A leucine at the very tip of the chain marks one edge of a mostly helical site on the target, a putative bacterial pterin-4-alpha-carbinolamine dehydratase. The binder is a 70-residue minibinder with three helices.

Target: MIELSSKQCTESPGDGSALGQDETEELLSSLEPRWQLGEERKSISFTFTFDNYYQTMAFVNVVAQIAHQQNHHPELLISYRQCNIRYSTHSVGGLSVNDFICAAKINIAQKL

Starting binder: SMVEALKREAIAFLEEKIAYYRRKYSGADSSYLAKGYATVINAAIARIREAESEEEVRRFLRDLDVVLGL

Predicted structure:
């Protein structure tokens, strides 16, 4: 069985169309429950909370490394003790499987 | 012991990966990538040093592969 976190992002996910409702709900159900679906099913987000800015930025650097390796980059909103991570796929105008692959890898990374 | 032998092998592998990425990203514009890999890999090495079973060591290696594709 291949877990979502073990997959790799691709340049042209799917047929170039955003994921539909059923597939989005299925993939979201396989993630940690705190991943939230954005308006119109166009993004997913998660807010991580830490004790201080050092811990926050250490995690941000790990997320940056995942984004680099997968060549699929989130939007990040970083404050003293929080990092909001938002994934979407502009080329399809919504969500793709790549967004969920990266989200799954981020949840593995937080356990390191 | 078997656990300590596995730890030594795992750490040696990971240290070679750090050296590999340092060589690969040795230019001024790319050295931050080598530092990024080293940071994550060194965190995993610290966890491996404290592991109490072979399964724990193998789990850290799998998780690191998921994150970095080693």
């Amino acid at each position: 069985m291949i877990e979502l976190s073990s997959k790799q992002c691709t340049e042209s996910p799917g047929d170039g169309s955003a994921l539909g409702q059923d597939e989005t709900e299925e993939l979201l159900s396989s993630l940690e429950p705190r991943w939230q679906l954005g308006e119109e099913r166009k993004s997913i987000s998660f807010t991580f909370t830490f004790d201080n800015y050092y811990q926050t930025m250490a995690f941000v650097n790990v997320v940056a490394q995942i984004a680099h390796q997968q060549n699929h980059h989130p939007e990040l909103l970083i404050s003293y003790r929080q990092c909001n991570i938002r994934y979407s796929t502009h080329s399809v105008g919504g969500l793709s499987v790549n967004d969920f692959i990266c989200a799954a890898k981020i949840n593995i990374a937080q356990k390191l | 012991s078997m656990v300590e032998a596995l730890k030594r092998e795992a750490i040696a592998f990971l240290e070679e990966k750090i050296a590999y990425y340092r060589r690969k990203y040795s230019g001024a514009d790319s050295s931050y990538l080598a530092k990024g890999y080293a940071t994550v890999i060194n965190a995993a090495i610290a966890r491996i040093r404290e592991a109490e079973s072979e399964e724990e060591v193998r789990r850290f290696l799998r998780d690191l592969d998921v994150v970095l594709g080693l």

All structures and binding changes here are computed predictions, not measurements. Each round makes two mutations in the running best binder and is compared with it.

## Round 1

The starting design has no reliable pose, so its contacts are unknown. What do R47E in helix 2 and L68E in helix 3 do?

Result: The pair is computed to be unfavorable and is dropped. The pose remains uncertain, leaving no contacts to explain why.

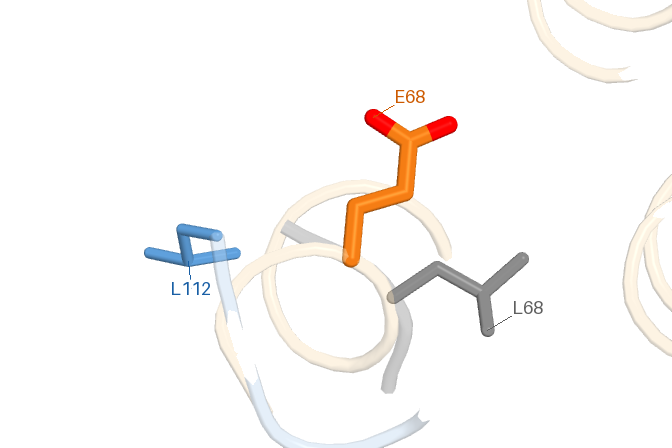
L68E near target Leu112, old binder overlaid on the new pose, with the old side chain gray, the new orange and target residues blue. The close-ups each come from a single predicted structure, whose polar contacts are dashed; the text goes by what most predictions agree on, which may be fewer bonds.

## Round 2

How do G36T and V40D, both in helix 2 of the starting design, fare?

Result: They are computed to be unfavorable, so the start stays. Again, the binder cannot be placed reliably.

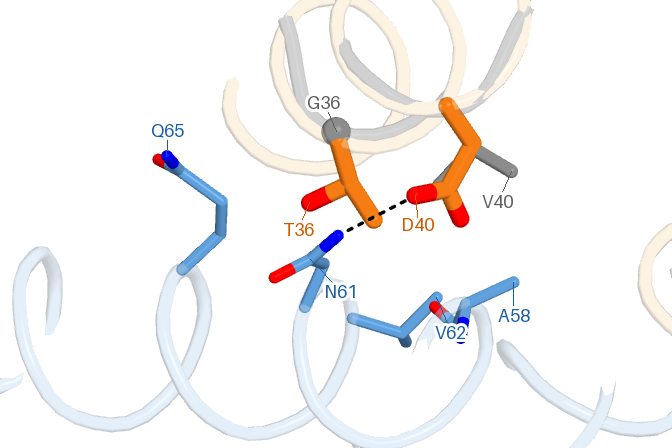
G36T and V40D near target Ala58, Asn61, Val62 and Gln65, old binder overlaid on the new pose.

## Round 3

What follows from V66H in helix 3 and G69N in the loop beyond it?

Result: The change is computed to be about neutral and is not kept. His66 hydrogen-bonds to target Ser5, rests against Ser5, Ser6 and Ile108, and makes a backbone hydrogen bond to Lys105. Asn69 only grazes the target.

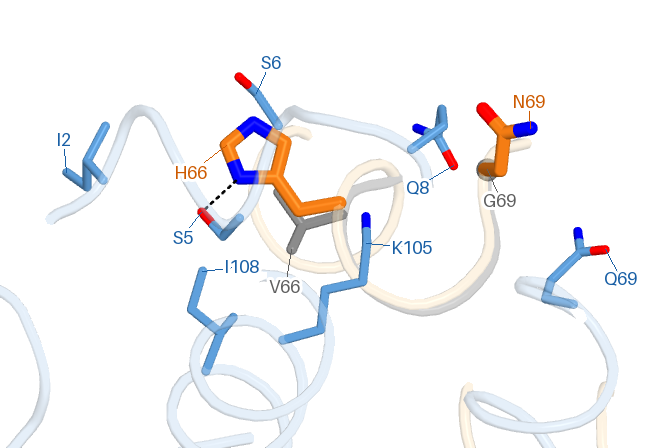
V66H and G69N with target Ser5, Ser6, Gln8, Gln69, Lys105 and Ile108.

## Round 4

V40T and R47T put two threonines into helix 2 of the start. What is the effect?

Result: The effect is computed to be unfavorable, and both are discarded. Without a dependable pose, the cause stays open.

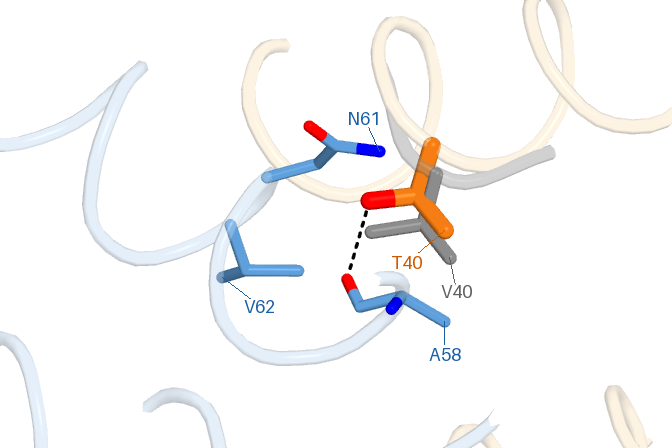
V40T near target Ala58, Asn61 and Val62, old binder overlaid on the new pose.

## Round 5

What happens when A43K and V66K add long, positive side chains to helices 2 and 3 of the start?

Result: This pair is computed to be strongly favorable and becomes the running best. Lys43 hydrogen-bonds to the backbone of target Gln110 and Leu112 and lies against Leu112. Lys66 forms a salt bridge with target Glu3, contacts Ser5 and Ile108, and bonds through its backbone to Lys105. Both lysines plausibly help, since a helix end offers free carbonyl oxygens and glutamate offers an opposite charge.

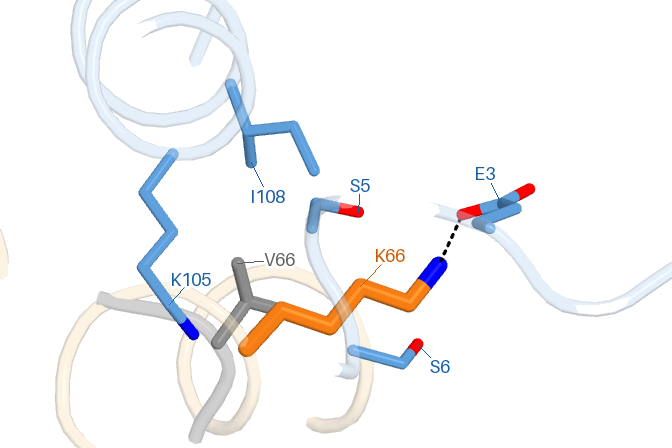
V66K with target Glu3, Ser5, Lys105 and Ile108.

## Round 6

Binder Tyr25, in a loop, hydrogen-bonds to target His68, while Lys66 pairs with target Glu3. How do Y25F and K66Y compare?

Result: They are computed to be unfavorable and are dropped. Phe25 has no lasting contact, and Tyr66 keeps packing but lacks the salt bridge. Losing the hydroxyl, the charge or both probably accounts for the cost.

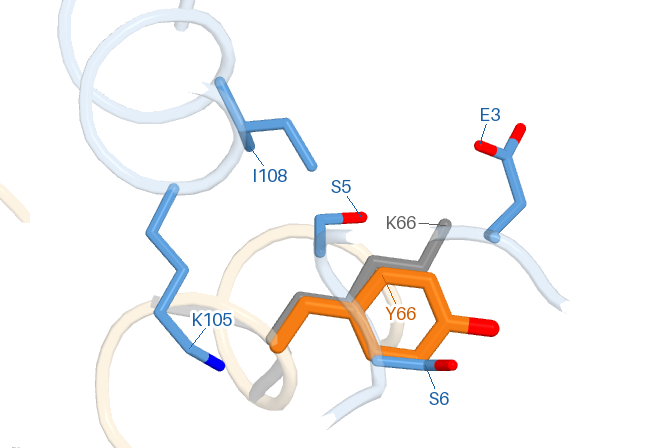
K66Y with target Glu3, Ser5, Ser6 and Ile108.

## Round 7

Lys35 in helix 2 grazes target Asn61, and Phe60 in helix 3 grazes target Leu112. What do K35S and F60L bring?

Result: Computed to be favorable, the variant becomes the running best. Both new residues remain marginal to the interface, and binder Arg47 stops packing against target Leu112, so the contacts do not explain the gain.

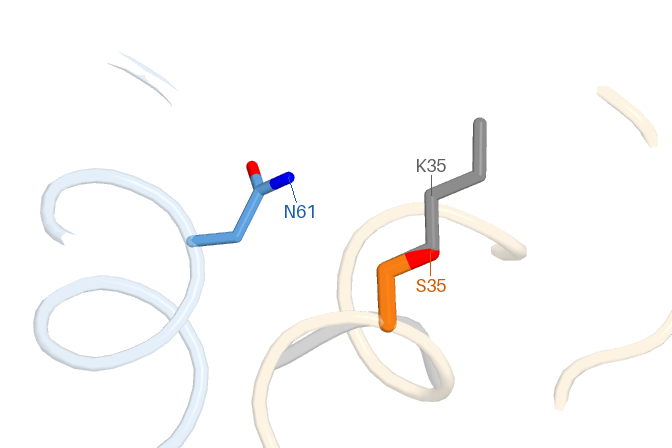
K35S beside target Asn61.

## Round 8

Binder Tyr25 rests on and hydrogen-bonds to target His68, and Lys66 bridges to target Glu3. What about Y25L with K66R?

Result: The combination is computed to be unfavorable and is set aside. Arg66 retains the lysine's contacts and adds a hydrogen bond to target Ser6, and new contacts form elsewhere with target Gln65 and Leu112. Leu25, however, lets go of His68, making it the likelier cause.

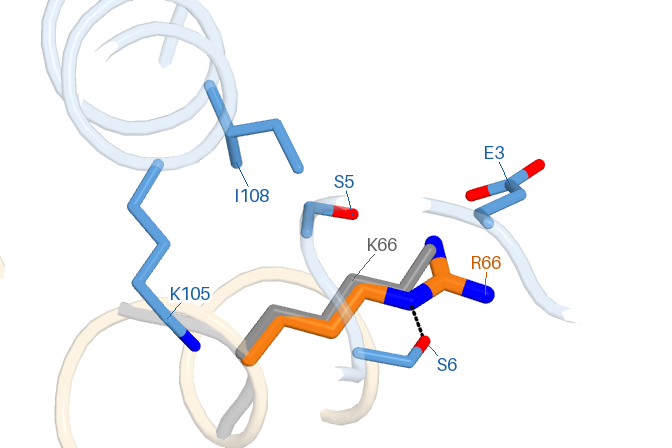
K66R with target Glu3, Ser5, Ser6 and Ile108.

## Round 9

Binder Arg47 hydrogen-bonds to the backbone of target Lys111, and Leu64 in helix 3 brushes target Leu112. How do R47A and L64F fare?

Result: They are computed to be strongly unfavorable and are dropped. Neither new residue holds a contact. Helix 2 loses packing against target Ala64, His68 and Ala109, though it gains a backbone bond to Gln65. The missing arginine bond and a shifted helix may both contribute.

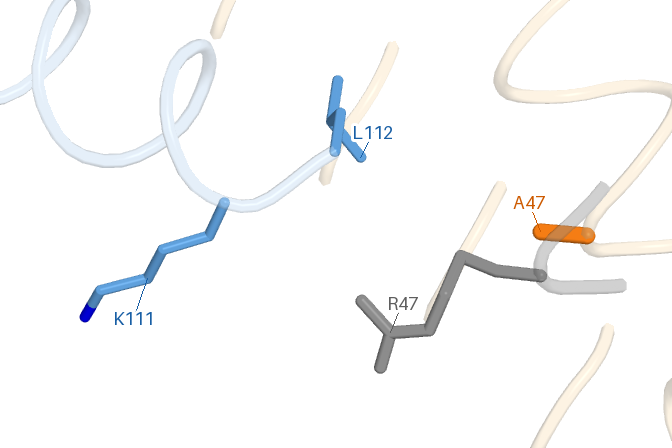
R47A with target Lys111 and Leu112.

## Round 10

Tyr37 in helix 2 lies against target Gln65, and the backbone of binder Leu68 bonds to target Gln69. What do Y37T and L68V do?

Result: This variant is computed to be favorable and takes over as the running best. Thr37 only skims Gln65, and Val68 keeps the backbone bond. New hydrogen bonds join Lys43 to the backbone of target Ala109, and the binder's Val67 backbone to target Gln65. Smaller side chains may let the helices settle closer.

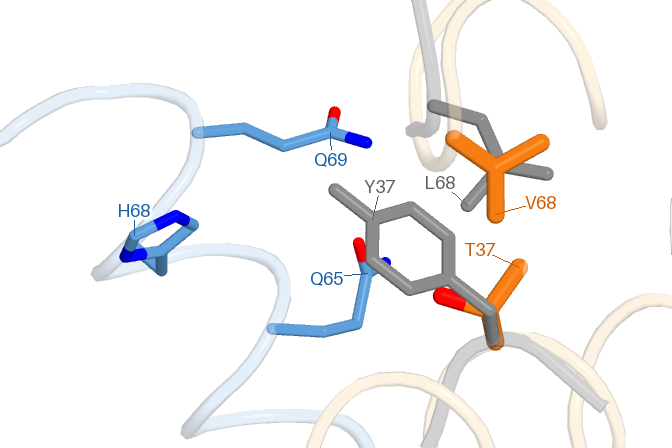
Y37T and L68V with target Gln65, His68 and Gln69.

## Round 11

Tyr21 in helix 1 grazes target Gln69, while Val67 in helix 3 nestles among target Ile66, Ile108 and Ala109. What follows from Y21T and V67E?

Result: The pair is computed to be strongly unfavorable and is discarded. No reliable pose remains, probably because a carboxylate is costly to bury in a hydrophobic patch, although Y21T may contribute.

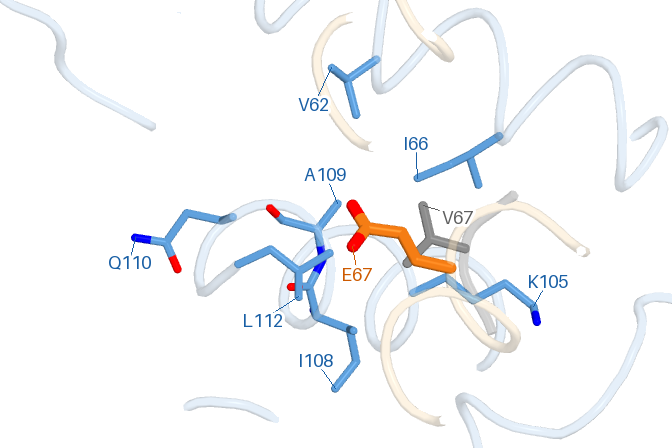
V67E overlaid on the earlier pose, with target Ile66, Ile108 and Ala109.

## Round 12

Binder Tyr25 now only brushes target His68, and Thr39 in helix 2 sits against target Val62. How do Y25T and T39Y compare?

Result: Computed to be strongly unfavorable, they are dropped. Thr25 has no stable contact, while Tyr39 reaches target Ala58 as well as Val62. Both hydrogen bonds gained in round 10 disappear, suggesting that the larger ring or the altered loop unseats the binder.

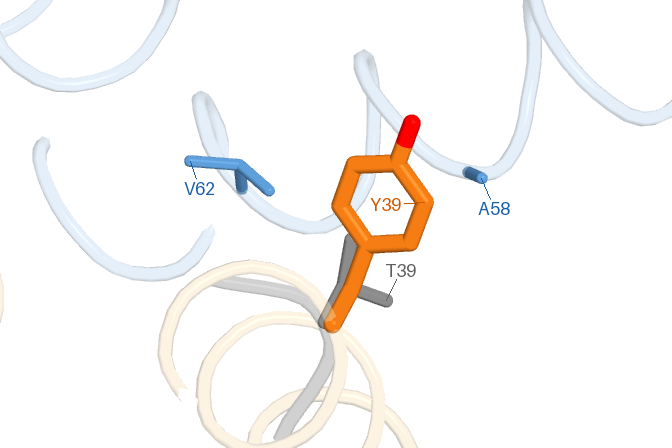
T39Y with target Ala58 and Val62.

## Round 13

What if Y25T, beside target His68, comes with V67F, at the position facing target Ile66, Ile108 and Ala109?

Result: This too is computed to be strongly unfavorable and is not kept. Phe67 additionally touches target Lys105 and Leu112 but loses the backbone bond to Gln65. Helix 2 rearranges its contacts, leaving target Ala109. The ring may be too large, though Thr25, again out of contact, could share the blame.

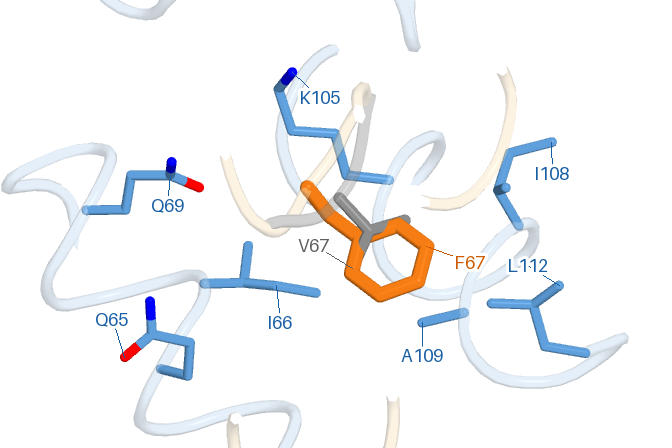
V67F with target Gln65, Ile66, Ile108, Ala109 and Leu112.

## Round 14

Binder Lys43 bonds to the backbone of target Ala109, Gln110 and Leu112, and Lys66 pairs with target Glu3. What is the effect of K43Q and K66R?

Result: The effect is computed to be unfavorable, so both lysines stay. Arg66 preserves the salt bridge, but Gln43 merely skims Ala109 and Leu112. The shorter, neutral side chain's loss of the backbone bonds is the likelier explanation.

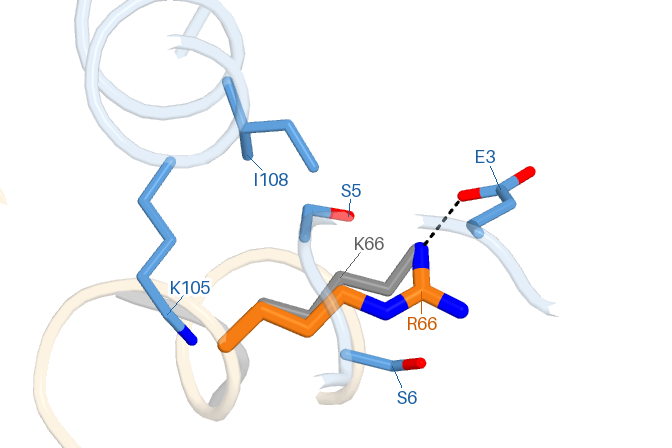
K66R with target Glu3, Ser5 and Lys105.

## Round 15

Binder Gly36 lightly meets target Asn61, Val62 and Gln65, while Glu55 in helix 3 has no lasting contact. What do G36L and E55A do?

Result: They are computed to be strongly unfavorable and are dropped. Ala55 stays out of contact. Leu36 presses against target Asn61, Ala64 and Gln65, while binder Tyr32, Leu33 and Thr39 lose packing. Despite gains elsewhere, the leucine probably acts as a wedge.

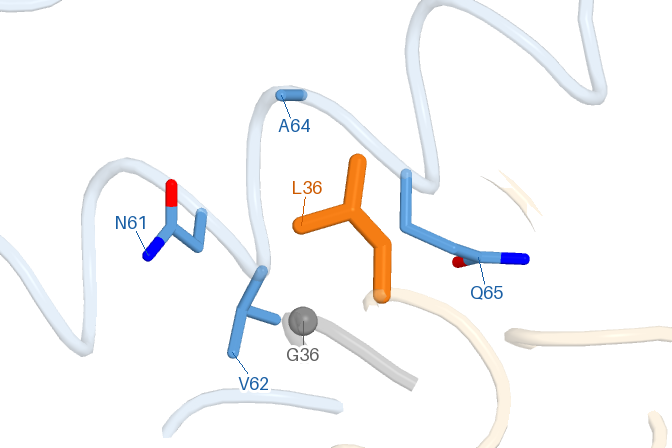
G36L with target Asn61, Val62, Ala64 and Gln65.

## Round 16

With Gly36 close to the target helix and Lys43 bonded to the target's chain end, how do G36N and K43S fare?

Result: The variant is computed to be strongly unfavorable and is discarded. Asn36 contacts target Asn61 and Gln65, but Ser43 makes none of the lysine's bonds. Binder Tyr32 and Thr39 again lose packing, so crowding at position 36 may compound the loss.

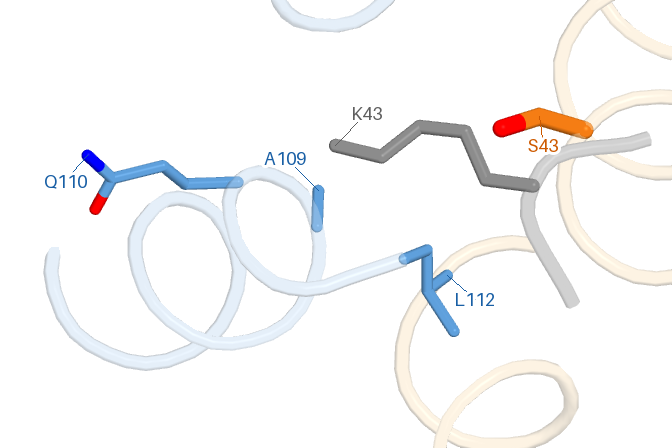
K43S with target Ala109, Gln110 and Leu112.

## Round 17

Binder Val40 rests on target Ala109, and Asp63 in helix 3 on target Ile108. What follows from V40W and D63M?

Result: Computed to be strongly unfavorable, both are dropped. Trp40 spreads across target Ala58, Phe59, Val62, Ala109 and Leu112, bonding to the Ala109 backbone, and Met63 adds target Lys111 and Leu112. Yet Lys43 loses its bonds to Ala109 and Gln110. The added bulk seems to displace more valuable interactions.

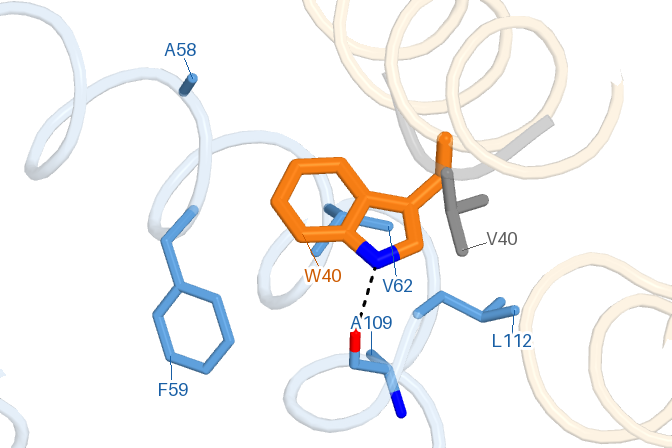
V40W with target Ala58, Phe59, Val62, Ala109 and Leu112.

## Round 18

Binder Val67 occupies the hydrophobic patch, and the Val68 backbone bonds to target Gln69. What about V67R and V68H?

Result: The pair is computed to be strongly unfavorable, and the valines stay. The pose becomes uncertain, as in round 11, suggesting that the patch tolerates neither charge.

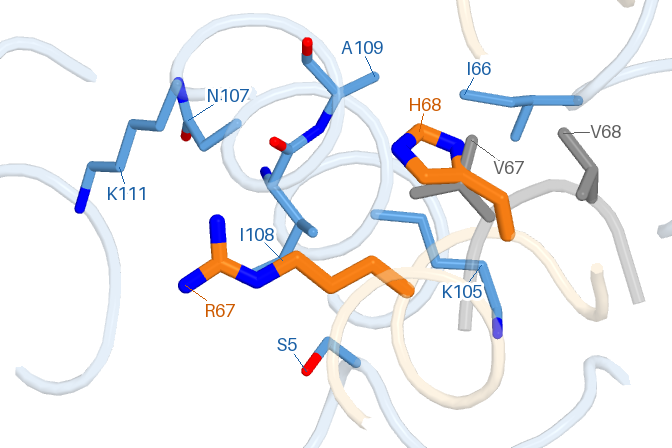
V67R and V68H overlaid on the earlier pose, with target Ile66, Lys105, Ile108 and Ala109.

## Round 19

Binder Tyr25 and Leu60 make glancing contact with target His68 and Leu112, respectively. How do Y25V and L60I compare?

Result: They are computed to be strongly unfavorable and are dropped. Val25 loses contact, while Ile60 still grazes Leu112. Lys43 loses its bonds to target Ala109 and Gln110, and Val67 its bond to target Gln65, hinting at an indirect change in the binder's shape.

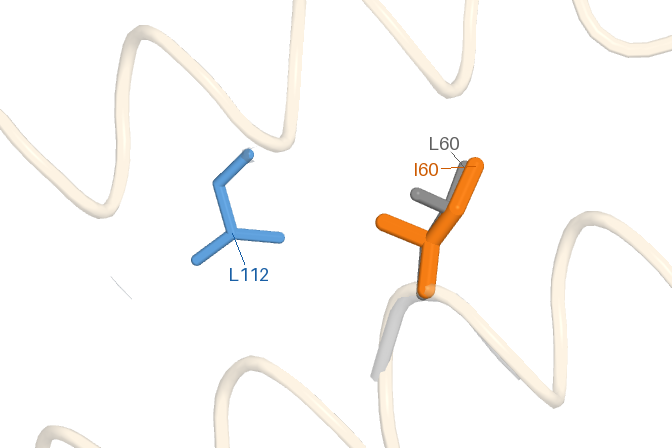
L60I beside target Leu112.

## What the predictions favor

The overall best is the round 10 design, carrying K35S, Y37T, A43K, F60L, V66K and L68V. It is computed to be far more favorable than the start, with a confidently predicted interface.

Final binder: SMVEALKREAIAFLEEKIAYYRRKYSGADSSYLASGTATVINKAIARIREAESEEEVRRLLRDLDKVVGL

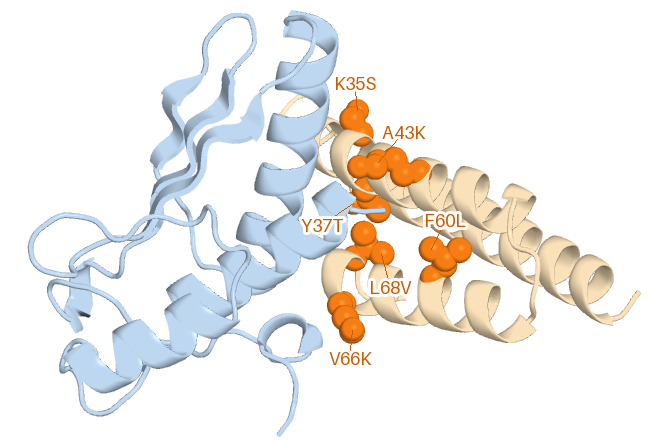
The final complex, target pale blue and binder pale orange, with side chains that differ from the start as orange spheres.

Because the mutations come in pairs, individual preferences are inferences. The predictions favor two long, positive side chains on the binder: Lys43 for the backbone at the target's chain end, and Lys66 for target Glu3. Arg47 adds a bond to the backbone of target Lys111.

They also favor compact packing, with Val67 against target Ile66, Ile108 and Ala109, Val40 against Ala109, Thr39 against Val62, and glycine at position 36. Binder Tyr32, Leu33 and Asp63 extend the packing, and the backbones of Val67 and Val68 bond to target Gln65 and Gln69. Tyr25 appears worth keeping despite its light contact, since every variant replacing it fares worse.

The predictions argue against charge at binder position 67, short neutral residues at 43, and added bulk at 36, 39, 40 or 67, where touching more of the target repeatedly comes with the loss of existing contacts.